# Swapping residues in a nanobody against a glyoxalase-family protein

The starting design was a 118-residue nanobody, and its target was a glyoxalase/fosfomycin resistance/dioxygenase domain-containing protein.

Target sequence: MQHLSNWIEIPVKDLPRAKKFYAQLFKAEFFDMKMGPLQYALFPTKDQYNSGALVQGDGYEPAQNGLLVYLNGGDDLNDILKQVKKSGGKVVMDKTFMGEEAGHVGIFIDTEGNRLGLQSMK

Starting nanobody: EVQLVESGGRLVRTGGSLRLSCAASGSTSSINVMGWFRQAPGKEREVVALIRMFTGSTWHADFVKGRFTISRDNAKNTVYLQMNSLKPEDTAVYYCAAAAPARNKMYWGQGTQVTVSS

In silico complex, binder last:
């Protein structure tokens, strides 16, 4: 398998709040899918791999520790980090150069309390 | 494509029991949640029970808790709804549903009629 991840689920407590936050960060228009109390907002993507959803329901608890996923930071992850601050999130690691092959990284807390990374080459 | 086929719906007396089955076929590897919904005449479709296919974790609506139990056959993509202590208000068409969020798809069976008589 070429990719480690096939599907990523970001747990949320308030799906409308989370959708607004992530839409502003990634300019995403979500596709909603509800199965009773289990609610998904699917990130738009051409490729089913490396995609994911915001998920609200039993067993989906936001956390600032444990697994750390580095999301696609686009052309320059600093554009996303600036939006994090505006949209009610918290930047916990500013854009940091990691080397010519790794590019740049940053870390933020979303409106739900999840800790997530970003990576971009510029 | 996924196909869902329900079976087991019939007429039963109040206080009786019934077991519904739903067999999933086709490209089932992307299904992560299956469940049962019901729709009585003139009412909106409502969720009855869900099961997460990867973990086996279950959820039941409050109006059926203690009476209905969702389960699955690990060797087959088949889920069951064991319905005990049936009441006339349980009369409805029962639908099997499956969610494949990674495929942006939700699948529905054709439904099976459950009728609970006095």
């Amino acid at each position: 398998m070429q990719h480690l991840s096939n599907w990523i689920e970001i747990p949320v407590k308030d799906l409308p709040r989370a959708k607004k936050f992530y839409a502003q960060l990634f300019k995403a228009e979500f596709f909603d899918m509800k199965m009773g109390p289990l609610q998904y907002a699917l990130f738009p993507t051409k490729d089913q791999y490396n995609s994911g959803a915001l998920v609200q329901g039993d067993g989906y608890e936001p956390a600032q520790n444990g697994l750390l996923v580095y999301l696609n930071g686009g052309d320059d992850l600093n554009d996303i980090l600036k939006q994090v601050k505006k949209s009610g999130g918290k930047v916990v690691m500013d854009k940091t150069f990691m080397g010519e092959e790794a590019g740049h990284v940053g870390i933020f807390i979303d409106t739900e309390g999840n800790r997530l990374g970003l990576q971009s080459m510029k | 494509e996924v196909q869902l086929v329900e079976s087991g719906g019939r007429l039963v007396r109040t206080g009786g029991s019934l077991r519904l089955s739903c067999a999933a076929s086709g490209s089932t590897s992307s299904i992560n949640v299956m469940g049962w919904f019901r729709q009585a005449p003139g009412k909106e479709r409502e969720v009855v029970a869900l099961i997460r296919m990867f973990t086996g974790s279950t959820w039941h609506a409050d109006f059926v808790k203690g009476r209905f139990t969702i389960s699955r056959d690990n060797a087959k993509n088949t889920v069951y709804l064991q319905m005990n202590s049936l009441k006339p208000e349980d009369t409805a068409v029962y639908y099997c549903a499956a969610a494949a969020p990674a495929r942006n798809k939700m699948y529905w069976g054709q439904g099976t009629q459950v009728t609970v008589s006095s």

All structures and outcomes here came from computational prediction, with nothing measured. Numbering is sequential along each chain and follows no antibody scheme.

The nanobody sat across a largely hydrophobic stretch of target strands and the loop joining them. Its V33 (CDR1), F37 and V47 (framework), and L50 and W59 (CDR2) surrounded target M35, G36, P37 and L38, while its R52 hydrogen-bonded to the backbone of target D58. CDR3 covered target W7, F31, M33, M35, Y40 and L42.

Each step made one or two swaps in the current lead, the best nanobody up to that point.

## A100V+P101D

Honestly, the A100V+P101D mutant looked like a large predicted setback. In CDR3, A100 had grazed target M33, and P101 had rested against target W7, M33 and Y40. The variant had no reliable pose. A charge on that hydrophobic patch may have been costly, but neither swap was tested alone.

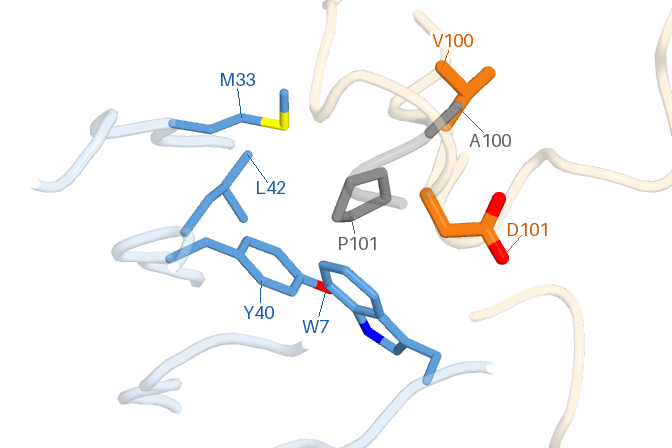
A100V+P101D laid onto the earlier pose, with old side chains gray, new ones orange, and target W7, M33, Y40 and L42 blue. These views use one predicted model apiece and draw its polar contacts as dashes; the description keeps to bonds found in a majority of the models.

## A99W

The predicted binding call for A99W was a large loss. This CDR3 alanine had lightly touched target M33 and M35, and with tryptophan the nanobody could not be placed confidently. The rigid double ring was probably too bulky.

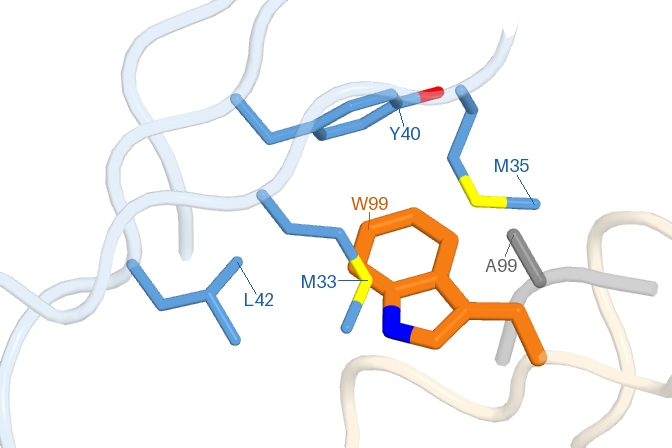
A99W beside target M33, M35, Y40 and L42.

## R103E

R103E was predicted to disfavor complex formation. R103 in CDR3 had only brushed target Q48, yet the variant lacked a dependable pose. Reversing the charge may have mattered, though so faint a contact explained little.

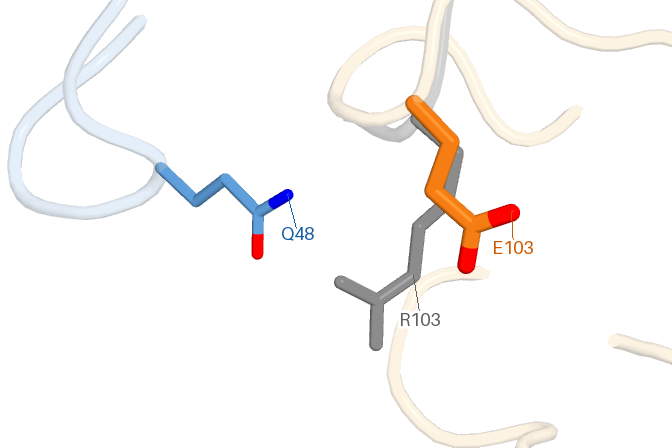
R103E near target Q48.

## P101I

Next came P101I, and predicted affinity worsened sharply. Proline's fit against target W7, M33 and Y40 gave way to an uncertain pose. Isoleucine is also hydrophobic, so side-chain shape or CDR3 conformation may have been the problem.

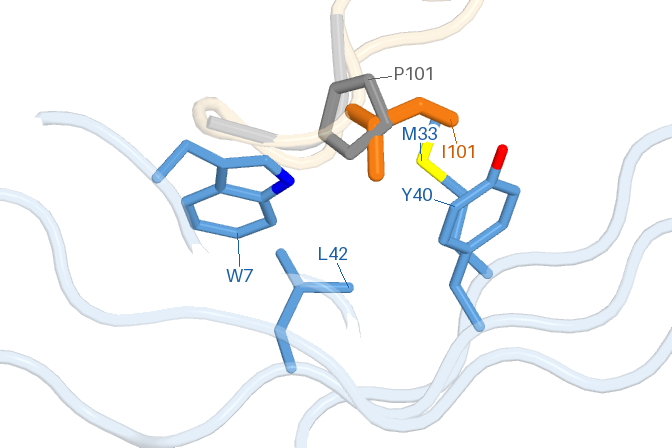
P101I with target W7, M33, Y40 and L42.

## R52K+P101A

With R52K+P101A applied, modelled binding was greatly reduced. R52 had leaned on target L38 and bonded to the D58 backbone, while P101 had met the target's W7 patch. No convincing pose remained. Lysine offers fewer hydrogen-bonding options and alanine less surface, so either swap could have contributed.

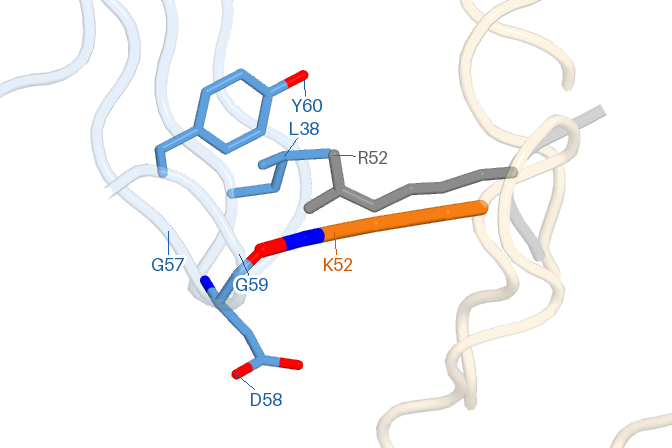
R52K near target L38, D58 and Y60.

## N104R

The N104R mutant looked like an improvement in predicted binding. Like asparagine, arginine at this CDR3 position lay against target F31 and L42, but it added a hydrogen bond to the backbone of target F43. Its length plausibly let it cover hydrophobic surface while reaching a polar partner. This became the current lead.

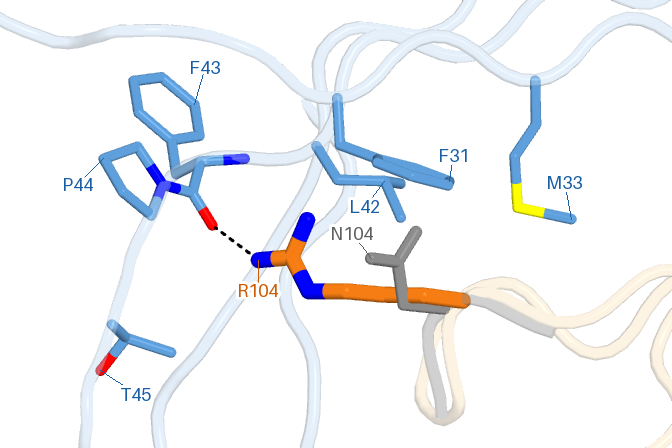
N104R with target F31, L42 and F43.

## A99M

The computed binding call for A99M was a gain. Where alanine had skimmed target M33 and M35, methionine nestled against both and reached target L38 and Y40. A flexible chain apparently filled a space that could not accommodate tryptophan. A99M joined N104R in the current lead.

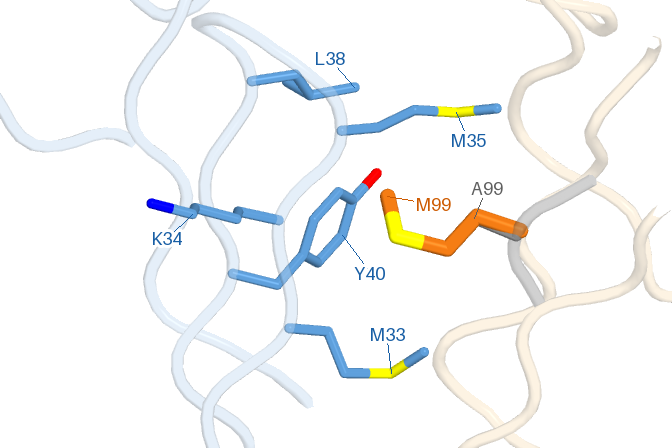
A99M among target M33, M35, L38 and Y40.

## V33Y+R104N

V33Y+R104N was predicted to strongly disfavor complex formation. V33 had sat against target M35 and L38, and the reversion removed the arginine that bonded to target F43. No trustworthy pose emerged. Tyrosine may have crowded the CDR1 contact, but its effect was not isolated.

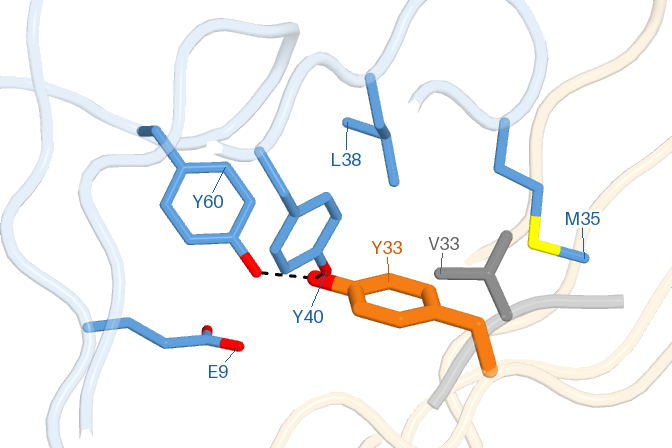
V33Y near target M35, L38, Y40 and Y60.

## A98Y

For A98Y, predicted affinity was roughly maintained. Both side chains at this CDR3 position made only glancing contact with target M35, suggesting that the ring added little useful surface. The current lead kept alanine.

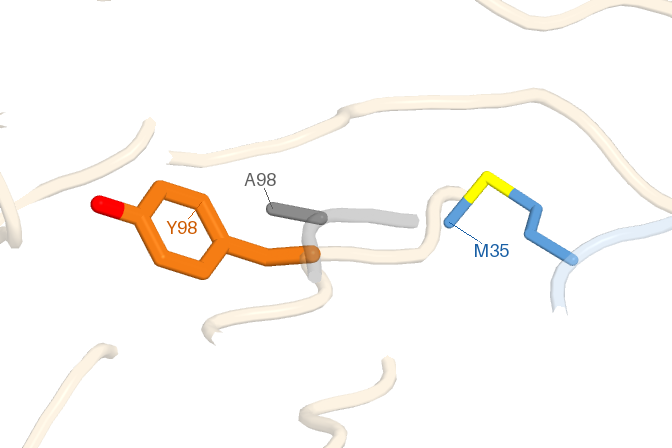
A98Y beside target M35.

## R103T

With R103T applied, expected binding stayed about the same. Neither residue held a steady contact with the target, and the swap was not kept. Arginine seemed dispensable, so the earlier R103E loss may have reflected something particular to glutamate, such as its negative charge.

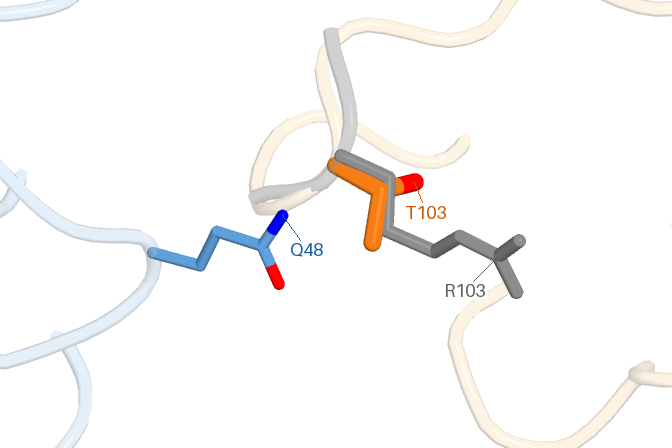
R103T near target Q48.

## N32H

Honestly, the N32H mutant looked like a wash in the prediction. In CDR1, asparagine had brushed target W7, E9 and Y40, whereas histidine settled against W7. The closer contact brought no clear benefit, and N32 stayed.

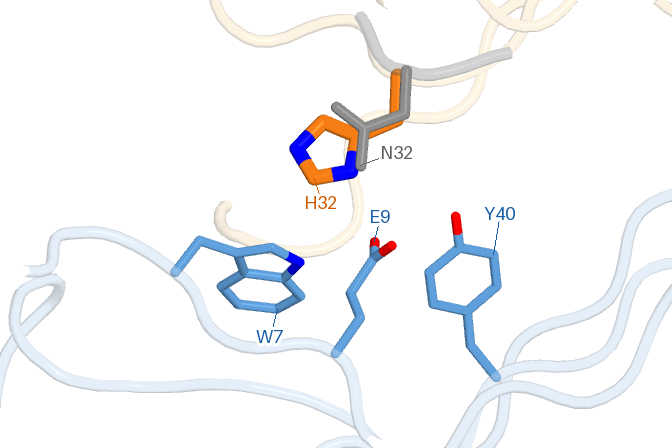
N32H with target W7, E9 and Y40.

## G35Q

The predicted binding call for G35Q was a large loss. The nanobody's G35, in CDR1, had just touched target M35, and the variant found no reliable placement. There may have been no room for a side chain, either at the interface or within the nanobody.

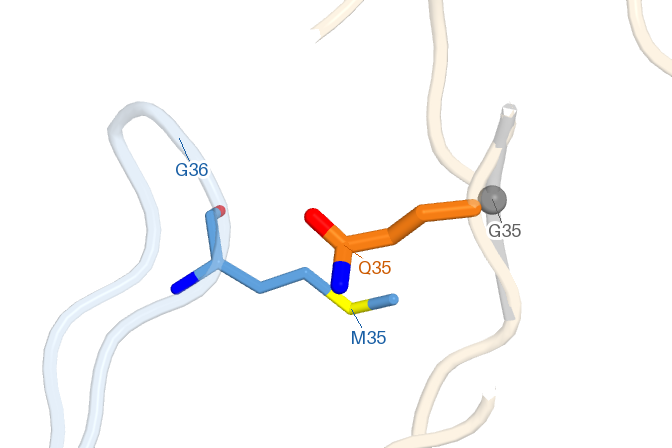
G35Q laid onto the earlier pose, beside target M35 and G36.

## R104M

R104M was expected to disfavor complex formation. Methionine preserved the contacts with target F31 and L42 but lost the hydrogen bond to the F43 backbone. Asparagine had lacked that bond too, which supported the idea that arginine's far-reaching polar tip mattered.

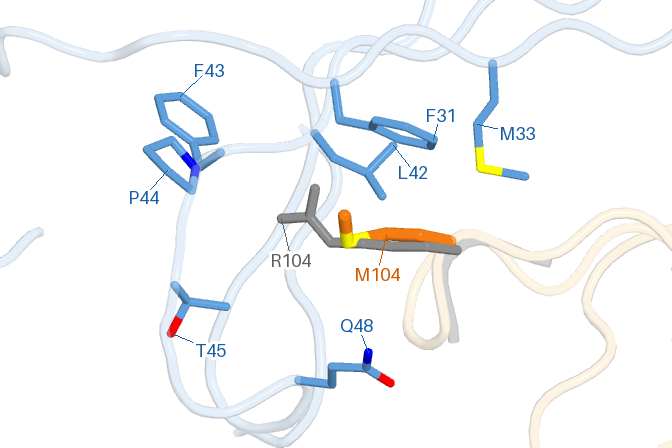
R104M with target F31, L42 and F43.

## P101Y

Next came P101Y, and predicted affinity worsened. Proline had been touching target W7 and Y40. Tyrosine kept both, hydrogen-bonded to W7 and reached target L42. Elsewhere, nanobody M106 gained contact with target M33, while nanobody A102 lost target W7. These contacts did not readily explain the decline.

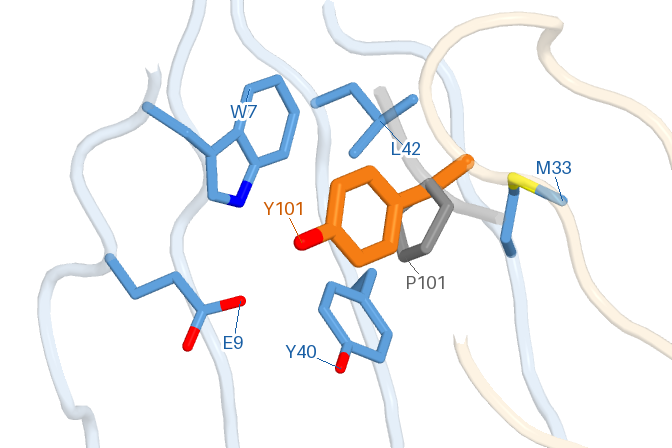
P101Y among target W7, M33, Y40 and L42.

## L50V+R52Y

With L50V+R52Y applied, modelled binding was about level. In CDR2, valine retained leucine's contact with target M35. Tyrosine stayed against target L38 but gave up arginine's contact with target Y60 and its bond to D58. That bond seemed inessential in this pairing, and neither swap was carried forward.

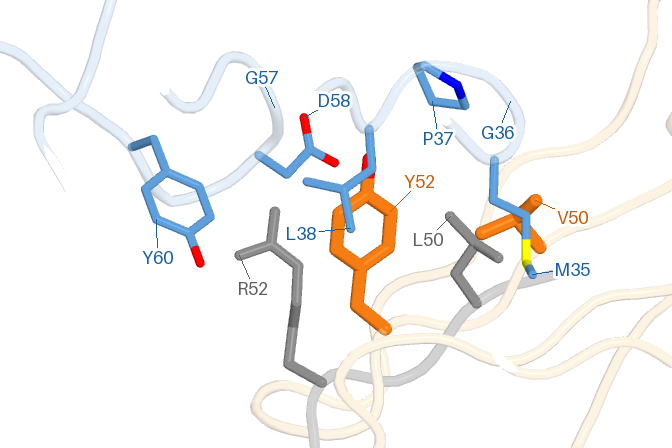
L50V+R52Y near target M35, L38, D58 and Y60.

## L50T+P101V

The L50T+P101V mutant looked like an improvement in predicted binding. Threonine still met target M35, while valine touched target Y40 and L42 where proline had touched W7 and Y40. Nanobody M106 gained target M33, while nanobody R52 and A102 lost target Y60 and W7, respectively.

Compact valine may have suited the patch, but P101Y had produced some of the same shifts and fared worse, and neither swap here was isolated. Both entered the current lead.

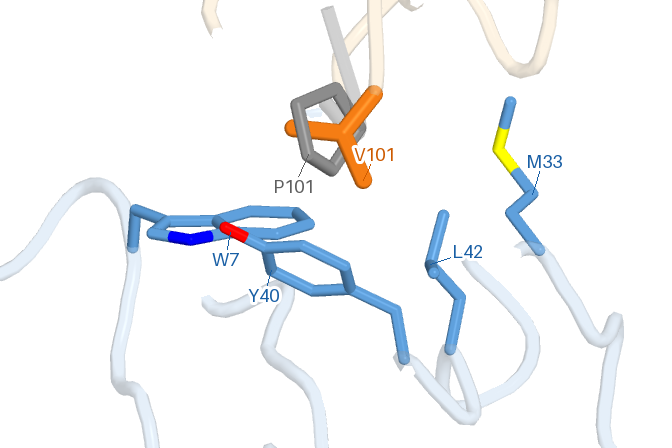
P101V with target W7, M33, Y40 and L42.

## K105R

K105R was predicted to leave complex formation essentially unaffected. Lysine and arginine, both positive, each only grazed target M33 from CDR3. The current lead kept lysine.

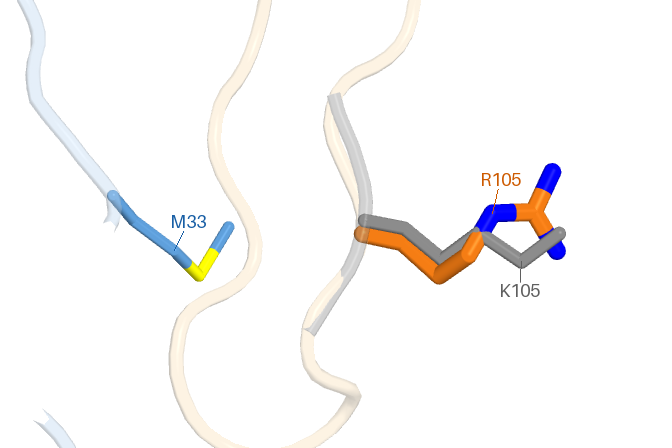
K105R beside target M33.

## The design with L50T+A99M+P101V+N104R

The best design overall carried L50T+A99M+P101V+N104R. Its predicted binding was far better than the start's, and its interface was modelled with moderate confidence.

Final nanobody: EVQLVESGGRLVRTGGSLRLSCAASGSTSSINVMGWFRQAPGKEREVVATIRMFTGSTWHADFVKGRFTISRDNAKNTVYLQMNSLKPEDTAVYYCAAMAVARRKMYWGQGTQVTVSS

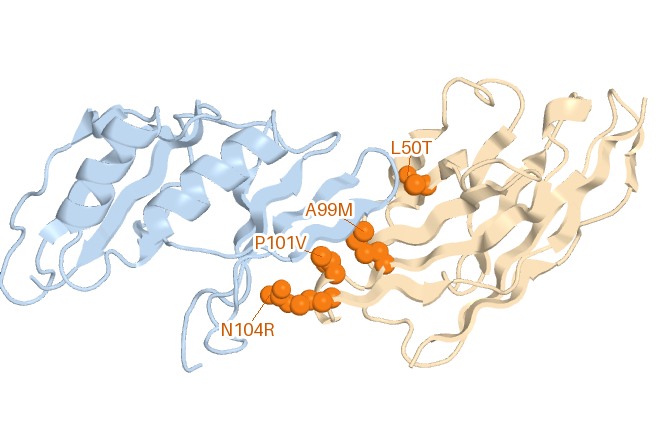
The final complex, with the target pale blue, the nanobody pale orange and side chains that differ from the start as orange spheres.

## What this target wants from a binder

The predictions favored a CDR3 fitted closely to the target's hydrophobic strands. That meant flexible methionine at 99, against target M33, K34, M35 and Y40, and arginine at 104, covering target F31 and L42 while bonding to the F43 backbone. Valine at 101, against target Y40 and L42, was favored together with threonine at 50.

Around these, nanobody V33, F37, V47, T50, W59 and M106 enclosed the target's M33 to L38 stretch. Nanobody N32 and R52 supplied hydrogen bonds to target Y40 and D58, though both positions tolerated an alternative.

The predictions argued against tryptophan at 99, glutamine at 35, glutamate at 103, methionine at 104, and isoleucine or tyrosine at 101. Pairs containing V33Y, P101D or P101A also fared badly, while A98Y, R103T and K105R changed little. Overall, they favored hydrophobic side chains sized to the available space, with a long polar one reaching the target's backbone.